User: Which surface of this DNA primase/nucleoside triphosphatase C-terminal domain-containing protein from Lactobacillaceae does the minibinder cover?

Target: MGWYKGRYVMNHRTLSQWFDASRHKKDNYFRIRNRDQADKNVVKFVYSPNVVKNRRLYAPCATVYKYYLEYCDQQGITPLGNRQFKKNMQLLGFVYQKHHRFYAGYYQNKVTTAYKNIGIRSQTKNK

Starting binder: MSLRERLERVVREFFRENRGRPSAEDLLDAAAEVALAADVEINDENIRDAYEVMEEIIREEERQ

Computed backbone of the complex, before any changes:
Amino acid sequence: MGWYKGRYVMNHRTLSQWFDASRHKKDNYFRIRNRDQADKNVVKFVYSPNVVKNRRLYAPCATVYKYYLEYCDQQGITPLGNRQFKKNMQLLGFVYQKHHRFYAGYYQNKVTTAYKNIGIRSQTKNK
Amino acid sequence: MSLRERLERVVREFFRENRGRPSAEDLLDAAAEVALAADVEINDENIRDAYEVMEEIIREEERQ
């Protein structure tokens, strides 16, 4: 018996209705804004393989900037400073939040600054 | 570590911190973050499944 993968069996209608409405938009996929106005290398970074764009995700600002710096180093690009990087991230629609509690990763159970609509996968460097 | 084991850790941490029952929004945020950390595809169904696992674990904890 699978517990049907940990699911509630009945009366999830409020959450299910909420998720079902989102399903028609393909999983809360986040689409960037103002692409033509933003620094082209920041745009390339947010399309890199480690970056997931989704309206349910948050990433610590320090983590995002760290991965941006690593991306720039790999590509031979001089990176923006953090202030200018943040302006470009916000222009693209990654909402700055001064206080967000994280539940996984380095910042587990801590409150720090975050961008909403973005997640960073940290495991691609095992080779 | 499996997705379920990661979700159990998050729930235990909520109770260890003595913060009361987590809100649905807290659980949805945690579900998405844990799924991402576990290299699970990020979509509404997988986030909902992780959320529902945490709700079940919470109900088990409340019975103790």

Reply: It covers the target's strand residues V52, N54, L57 and H100 to F102, along with the loop residues R56, Y103 and R121. The binder's second helix supplies much of the contact. Its E33 hydrogen-bonds to target H100 and the Y103 backbone, while its D29 and D39 form salt bridges with target R56 and R121. All structures and outcomes here are predictions, not measurements, and real binding may differ.

User: The first step is R59A. The binder's R59, in helix 3, has no lasting contact with the target. What happens?

Reply: The design is predicted to bind about as well as before, so the starting sequence remains the baseline. Alanine makes no contact either, though the binder settles differently. The arginine seems dispensable.

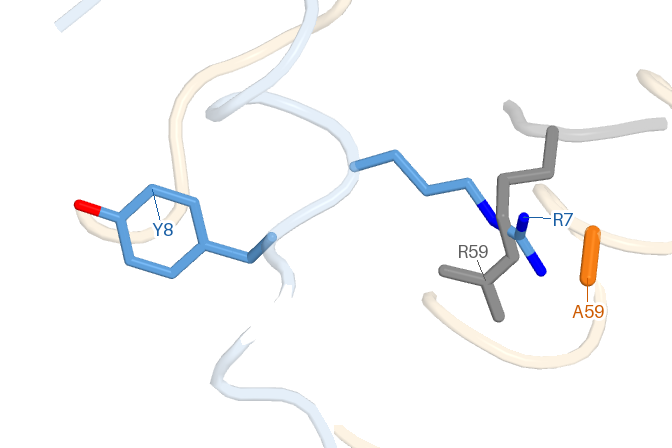
R59A near target R7 and Y8, with the old side chain gray, the new one orange and target residues blue. The close-ups each come from a single predicted structure, whose polar contacts are dashed; the text follows the consensus of the predictions, so the two can differ.

User: What about L28I in helix 2, where the leucine rests against target R56?

Reply: This is predicted to bind far worse. No reliable placement emerges for the binder, so contacts cannot explain it. Isoleucine branches closer to the backbone than leucine, and that shape may fit poorly here.

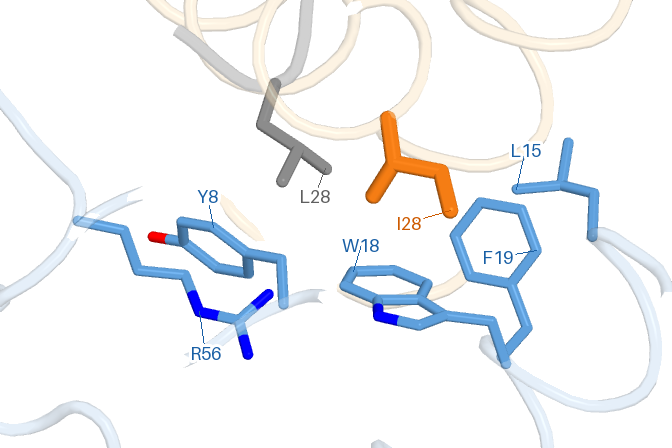
L28I with target L15, W18, F19 and R56.

User: Next come A32N and E52H. The binder's A32 in helix 2 lies against target R56, and its E52 in helix 3 grazes target Y8.

Reply: Together they are predicted to bind much worse. The asparagine still meets target R56 and the histidine reaches target H12, but the binder moves. Its L36 leaves target V52, and its L36 and V40 lose their backbone hydrogen bonds to target R121. That loosening may be the cost, though neither mutation can be singled out.

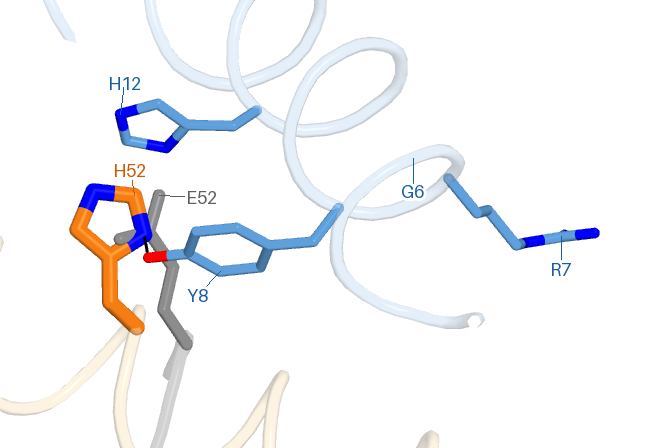
E52H with target R7, Y8 and H12.

User: And R9P with R59Y? The binder's R9 in helix 1 brushes target Q108, while R59 has no regular partner.

Reply: Far worse binding is predicted. Neither new residue holds on to the target, and the repositioned binder loses contacts including the salt bridge from its E17 to target R101. Proline lacks the backbone NH that a helix needs and could distort helix 1, but the tyrosine may also contribute.

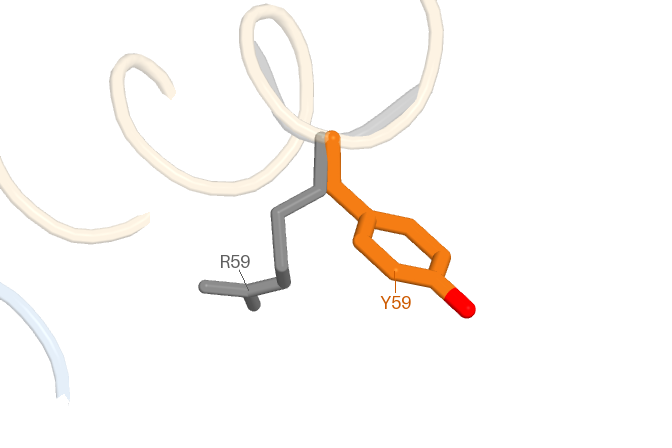
R59Y, with the old binder overlaid on the new pose and no target residue close enough to draw.

User: The binder's loop residue V40 hydrogen-bonds through its backbone to target R121. What does V40L do?

Reply: Predicted binding is essentially unchanged, and the baseline stays. Leucine keeps that bond, plausibly because it does not depend on the side chain. The binder shifts and its D29 loses the salt bridge to target R56, with no evident net cost.

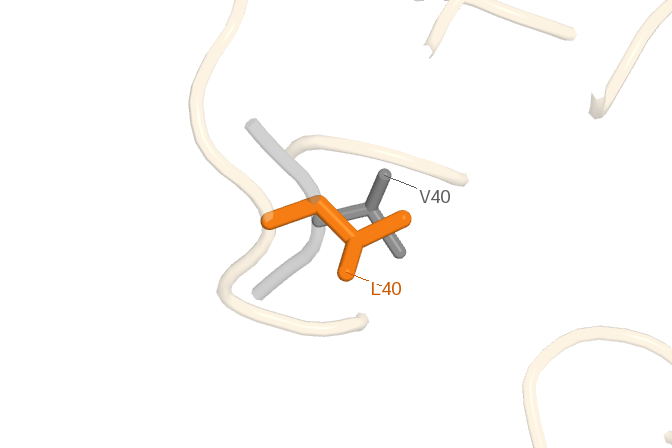
V40L, with no target residue close enough to draw.

User: How about E52I, replacing the glutamate that grazes target Y8?

Reply: It is predicted to bind about equally well and is not kept. In a shifted arrangement, the isoleucine skims target L15 and F19, and binder Y51 meets target W18. These hydrophobic contacts may be too slight to pay off.

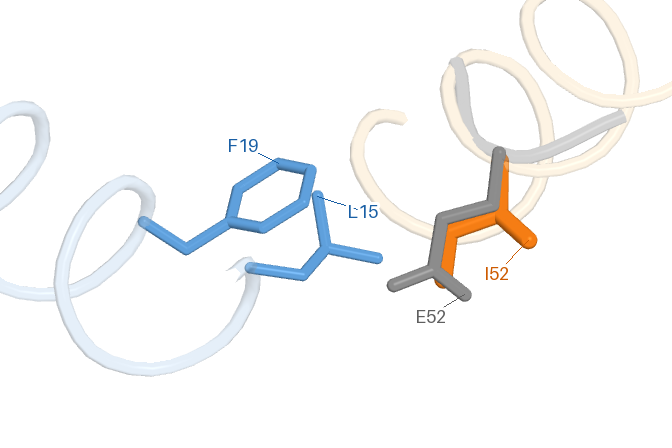
E52I with target L15 and F19, the old binder overlaid on the new pose.

User: Now R19N with D44E. The binder's loop residue R19 sits near the similarly charged target R101, and its D44 in helix 3 hydrogen-bonds to target N28.

Reply: The pair is predicted to bind far worse. The asparagine only brushes target R101, and the longer glutamate lies against target F19 without the bond to N28. As the binder moves, its L28 and A32 leave target R56. Those losses may outweigh any relief from charge repulsion, but the two mutations cannot be separated.

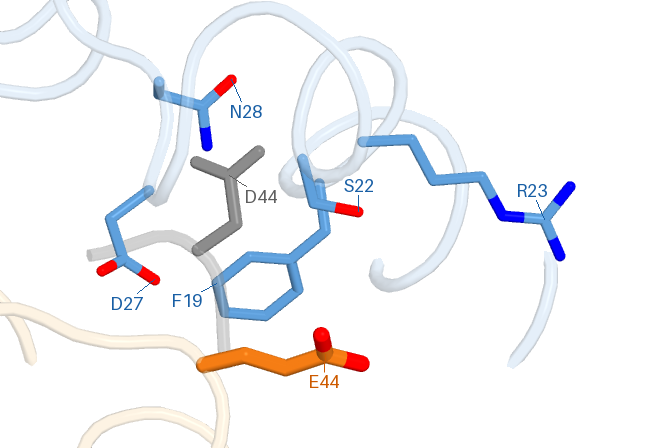
D44E with target F19, R23, D27 and N28.

User: What of I42V? This loop isoleucine nestles against target V52, N54 and L57.

Reply: The prediction is for similar binding, so the baseline holds. The smaller valine loses target V52, keeps N54 and L57, and adds a backbone hydrogen bond to N54. That may offset the loss of the backbone bonds from binder L36 and V40 to target R121.

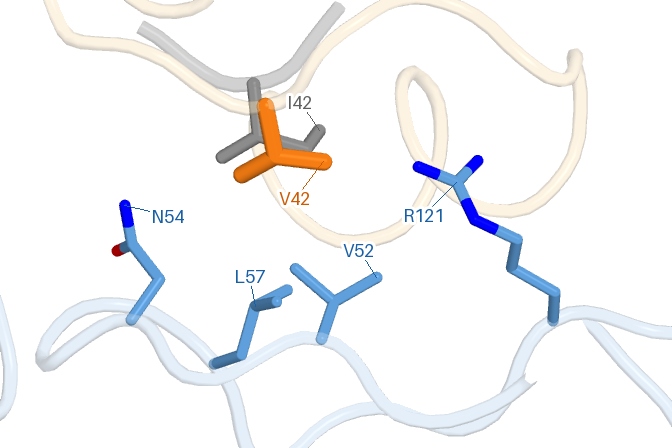
I42V with target V52, N54, L57 and R121.

User: And R59W, at the helix 3 arginine that has no regular partner?

Reply: This one is predicted to bind worse. The tryptophan only grazes target R7, and the binder changes position. Since alanine is tolerated, the large ring may be the problem, although the contacts show no clear cause.

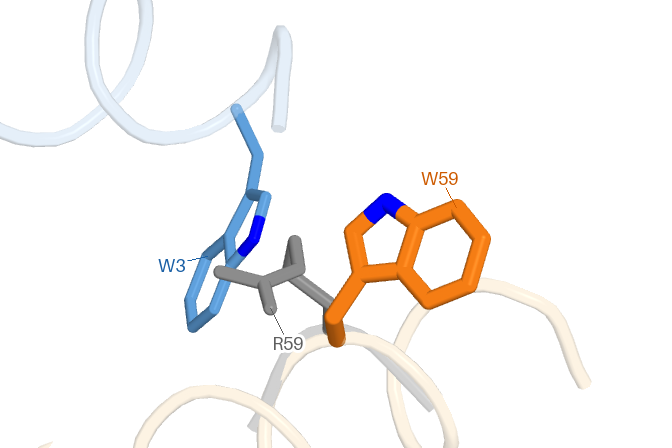
R59W with target W3, the old binder overlaid on the new pose.

User: What about G20R? The glycine lies in the loop after helix 1 and makes no lasting target contact.

Reply: The design is predicted to bind better, and it becomes the baseline. The arginine sits near target R101, a pairing of like charges that does not explain the gain. The binder resettles, with its E13 against target Q108 and forming a backbone hydrogen bond with N109. Its E17 trades the salt bridge with target R101 for contact with N109, and its L28 leaves target R56. Replacing a flexible glycine may favor a loop shape that suits this arrangement.

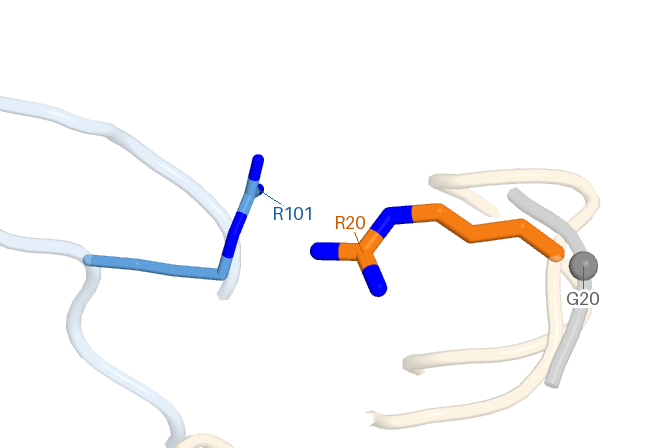
G20R with target R101, the old binder overlaid on the new pose.

User: The next step combines R21V and A30Q. The binder's loop residue R21 has no steady partner, and its A30 in helix 2 sits against target Y103.

Reply: They are predicted to bind much worse, with no dependable placement of the binder. Glutamine may crowd the tyrosine ring where alanine fits, but an effect of valine on the loop is also possible.

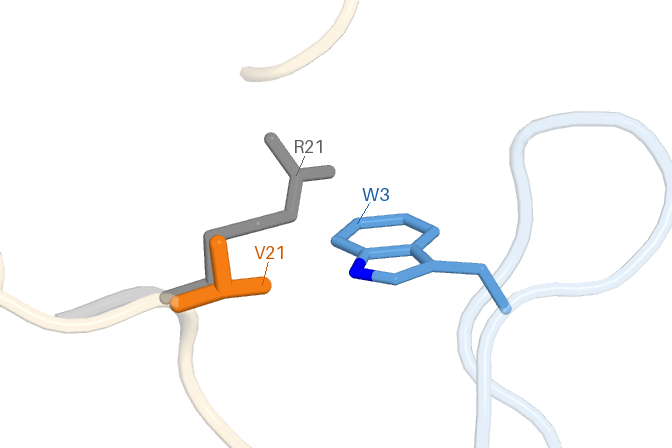
R21V with target W3, the variant overlaid on the earlier design's pose.

User: The binder's F14 in helix 1 also leans on target Y103. How does F14M fare?

Reply: Worse binding is predicted. Methionine still touches the tyrosine, but the binder shifts, its E13 loses target Q108 and N109, and its N18 loses a hydrogen bond to target R101. A rigid aromatic ring probably braces this region better than a flexible chain.

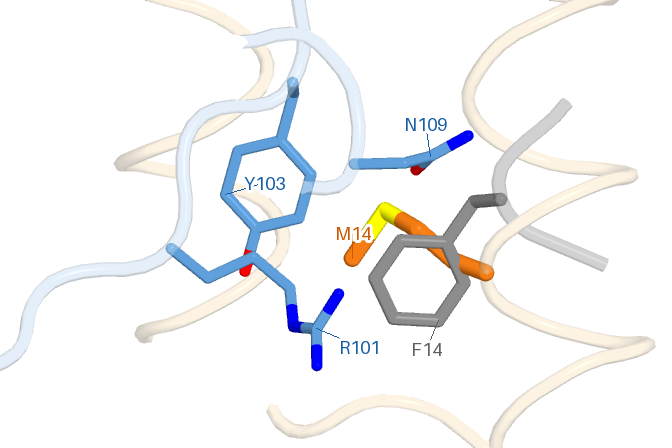
F14M with target R101, Y103 and N109.

User: What about D26E with L28P, both in helix 2? In the current baseline, binder D26 touches and hydrogen-bonds to target Y103, while binder L28 lies against target W18 and F19.

Reply: This pair is predicted to bind better, and both mutations join G20R in the baseline. The glutamate lies against target R101, whose charge it complements, and the proline meets target W18. The binder moves so that its F15 reaches target Y103 and its F14 reaches A104. Its E17 gains a backbone hydrogen bond with target Q108, while its E13 lets go of Q108 and N109.

Fuller enclosure of the tyrosine may explain the gain. Proline can also suit the early part of a helix and stack against an aromatic ring, but neither mutation can take the credit alone.

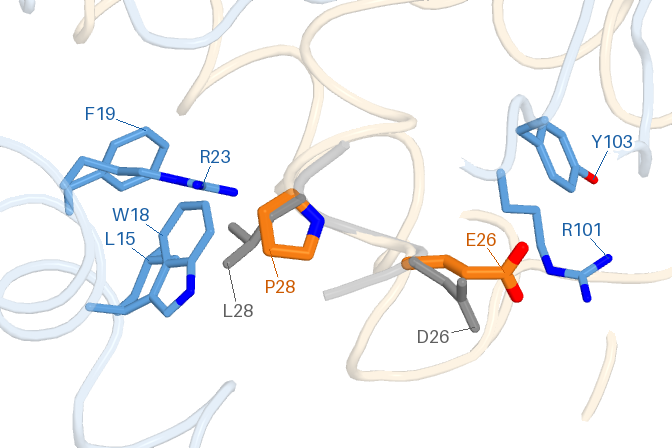
L28P and D26E with target W18, F19, R101 and Y103.

User: Then A24K with R48P? The binder's A24 in helix 2 brushes target R7, and its R48 in helix 3 lies along target L15 and F19.

Reply: The combination is predicted to bind far worse, and the binder finds no convincing position. Proline could disturb helix 3, or lysine could be repelled by target R7. This step cannot distinguish them.

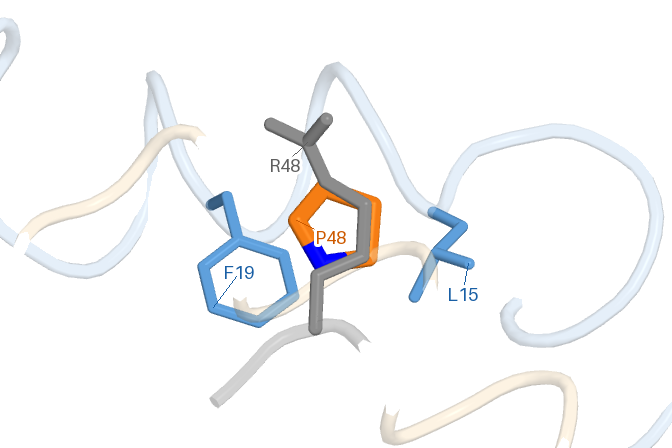
R48P with target L15 and F19, the variant overlaid on the earlier design's pose.

User: What does A24K do alone, replacing that alanine beside target R7?

Reply: It is predicted to bind about the same and is not adopted. The lysine has no lasting target contact and probably faces solvent. This points toward R48P as the trouble in the previous step.

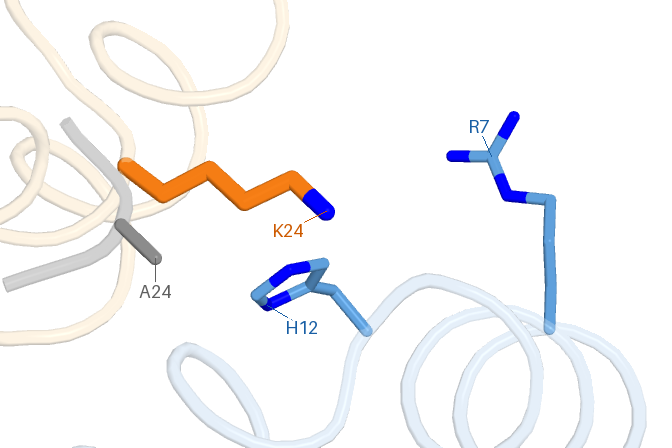
A24K with target R7 and H12.

User: And A24K with R19K? Binder A24 brushes target R7, while binder R19 now has no regular partner.

Reply: Predicted binding hardly changes, and neither mutation is kept. The binder's K19 stays free of the target and its K24 just reaches target N11. Both positions seem peripheral enough to accept lysine.

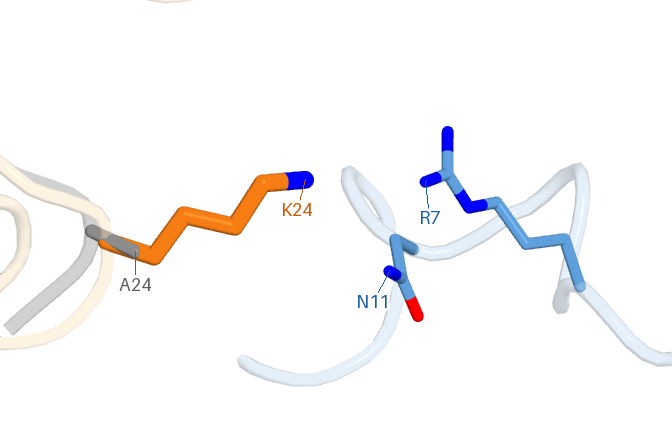
A24K with target R7 and N11.

User: How about F15V with R48M? The binder's F15 in helix 1 touches target Y103, and its R48 covers target L15 and F19.

Reply: That design is predicted to bind much worse. Valine does not reach the tyrosine, and methionine keeps only target F19. The binder shifts, and despite new hydrogen bonds elsewhere, its F14 loses target A104 and its N18 loses a bond to the target's Y103 backbone. A looser hold around the tyrosine is a plausible cause, though either mutation could be responsible.

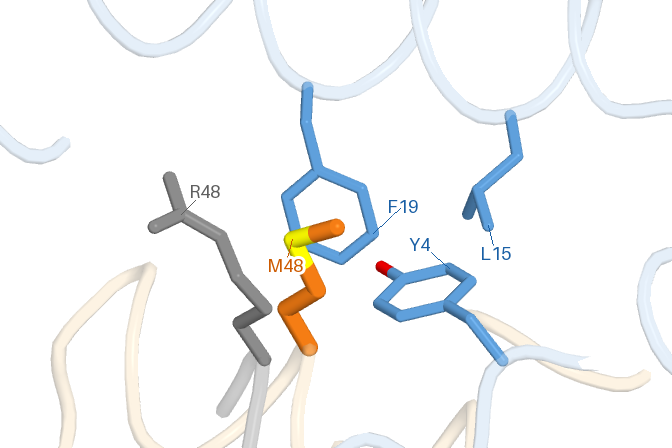
R48M with target Y4, L15 and F19.

User: What about A24W with E55T? Binder A24 brushes target R7, and binder E55 in helix 3 makes no lasting contact.

Reply: The prediction is far worse binding. Neither new side chain engages the target, but the binder moves and its R20 slips off target Y103. Tryptophan's bulk or threonine's weaker helix preference might cause this, but the contacts do not settle it.

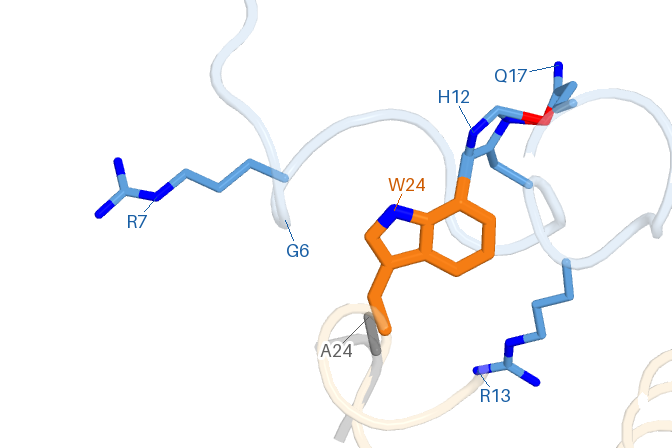
A24W with target R7, H12, R13 and Q17.

User: And R48P alone, at the arginine lying along target L15 and F19?

Reply: It is predicted to bind far worse, with no reliable placement of the binder. The proline is therefore enough to account for the outcome of its pairing with A24K. It probably both distorts helix 3 and removes the long side chain covering that hydrophobic patch.

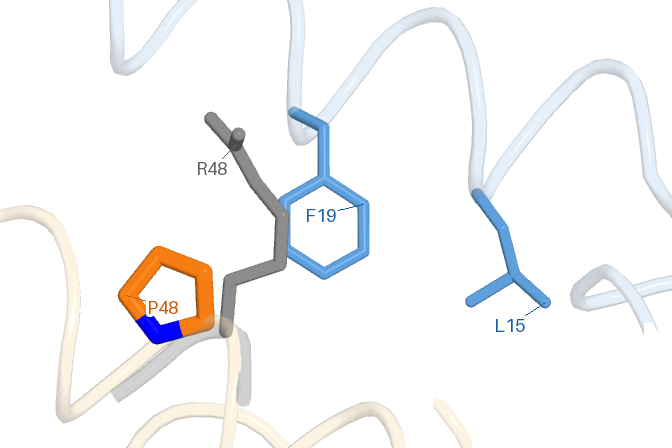
R48P with target L15 and F19, the variant overlaid on the earlier design's pose.

User: Which design is best overall?

Reply: The one carrying G20R, D26E and L28P. It is predicted to bind far better than the start, with a confidently modelled interface.

Final binder: MSLRERLERVVREFFRENRRRPSAEELPDAAAEVALAADVEINDENIRDAYEVMEEIIREEERQ

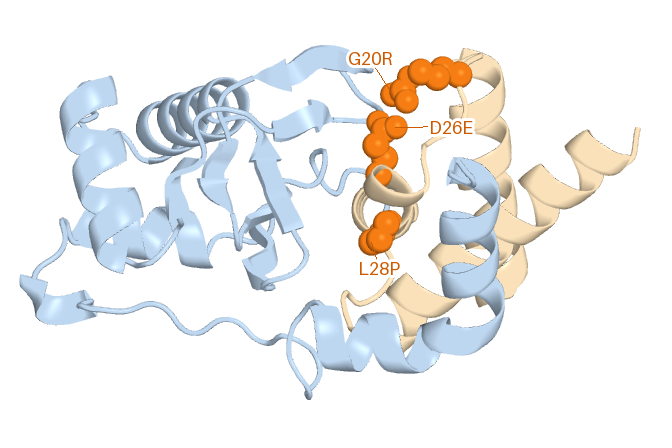
The final complex, with the target pale blue, the binder pale orange and side chains that differ from the start as orange spheres.

User: So what does this target want from a binder?

Reply: The predictions favor a close fit around target Y103, with aromatic rings at binder positions 14 and 15, a small A30, and P22 alongside. The binder's N18, R20 and E33 add hydrogen bonds involving the tyrosine's backbone, N18 and R20 also bond to target N109, and E26 lies against target R101.

On the target's strands, hydrophobic binder residues L36 and I42 cover V52 and its neighbors, with valine tolerated at 42. The binder's acidic D39 and D44 pair with target R121 and R56. The target's L15, W18 and F19 form another hydrophobic patch, met by binder P28, I47, Y51 and the long side chains of R48 and E52. Several of these roles rest on modelled contacts alone.

The predictions disfavor proline at binder position 48, methionine at 14 and, in the starting design, isoleucine at 28 and tryptophan at 59. Shrinking F15, enlarging A30 or A32, lengthening D44 and placing proline at 9 are suspect too, though each appears only alongside another mutation.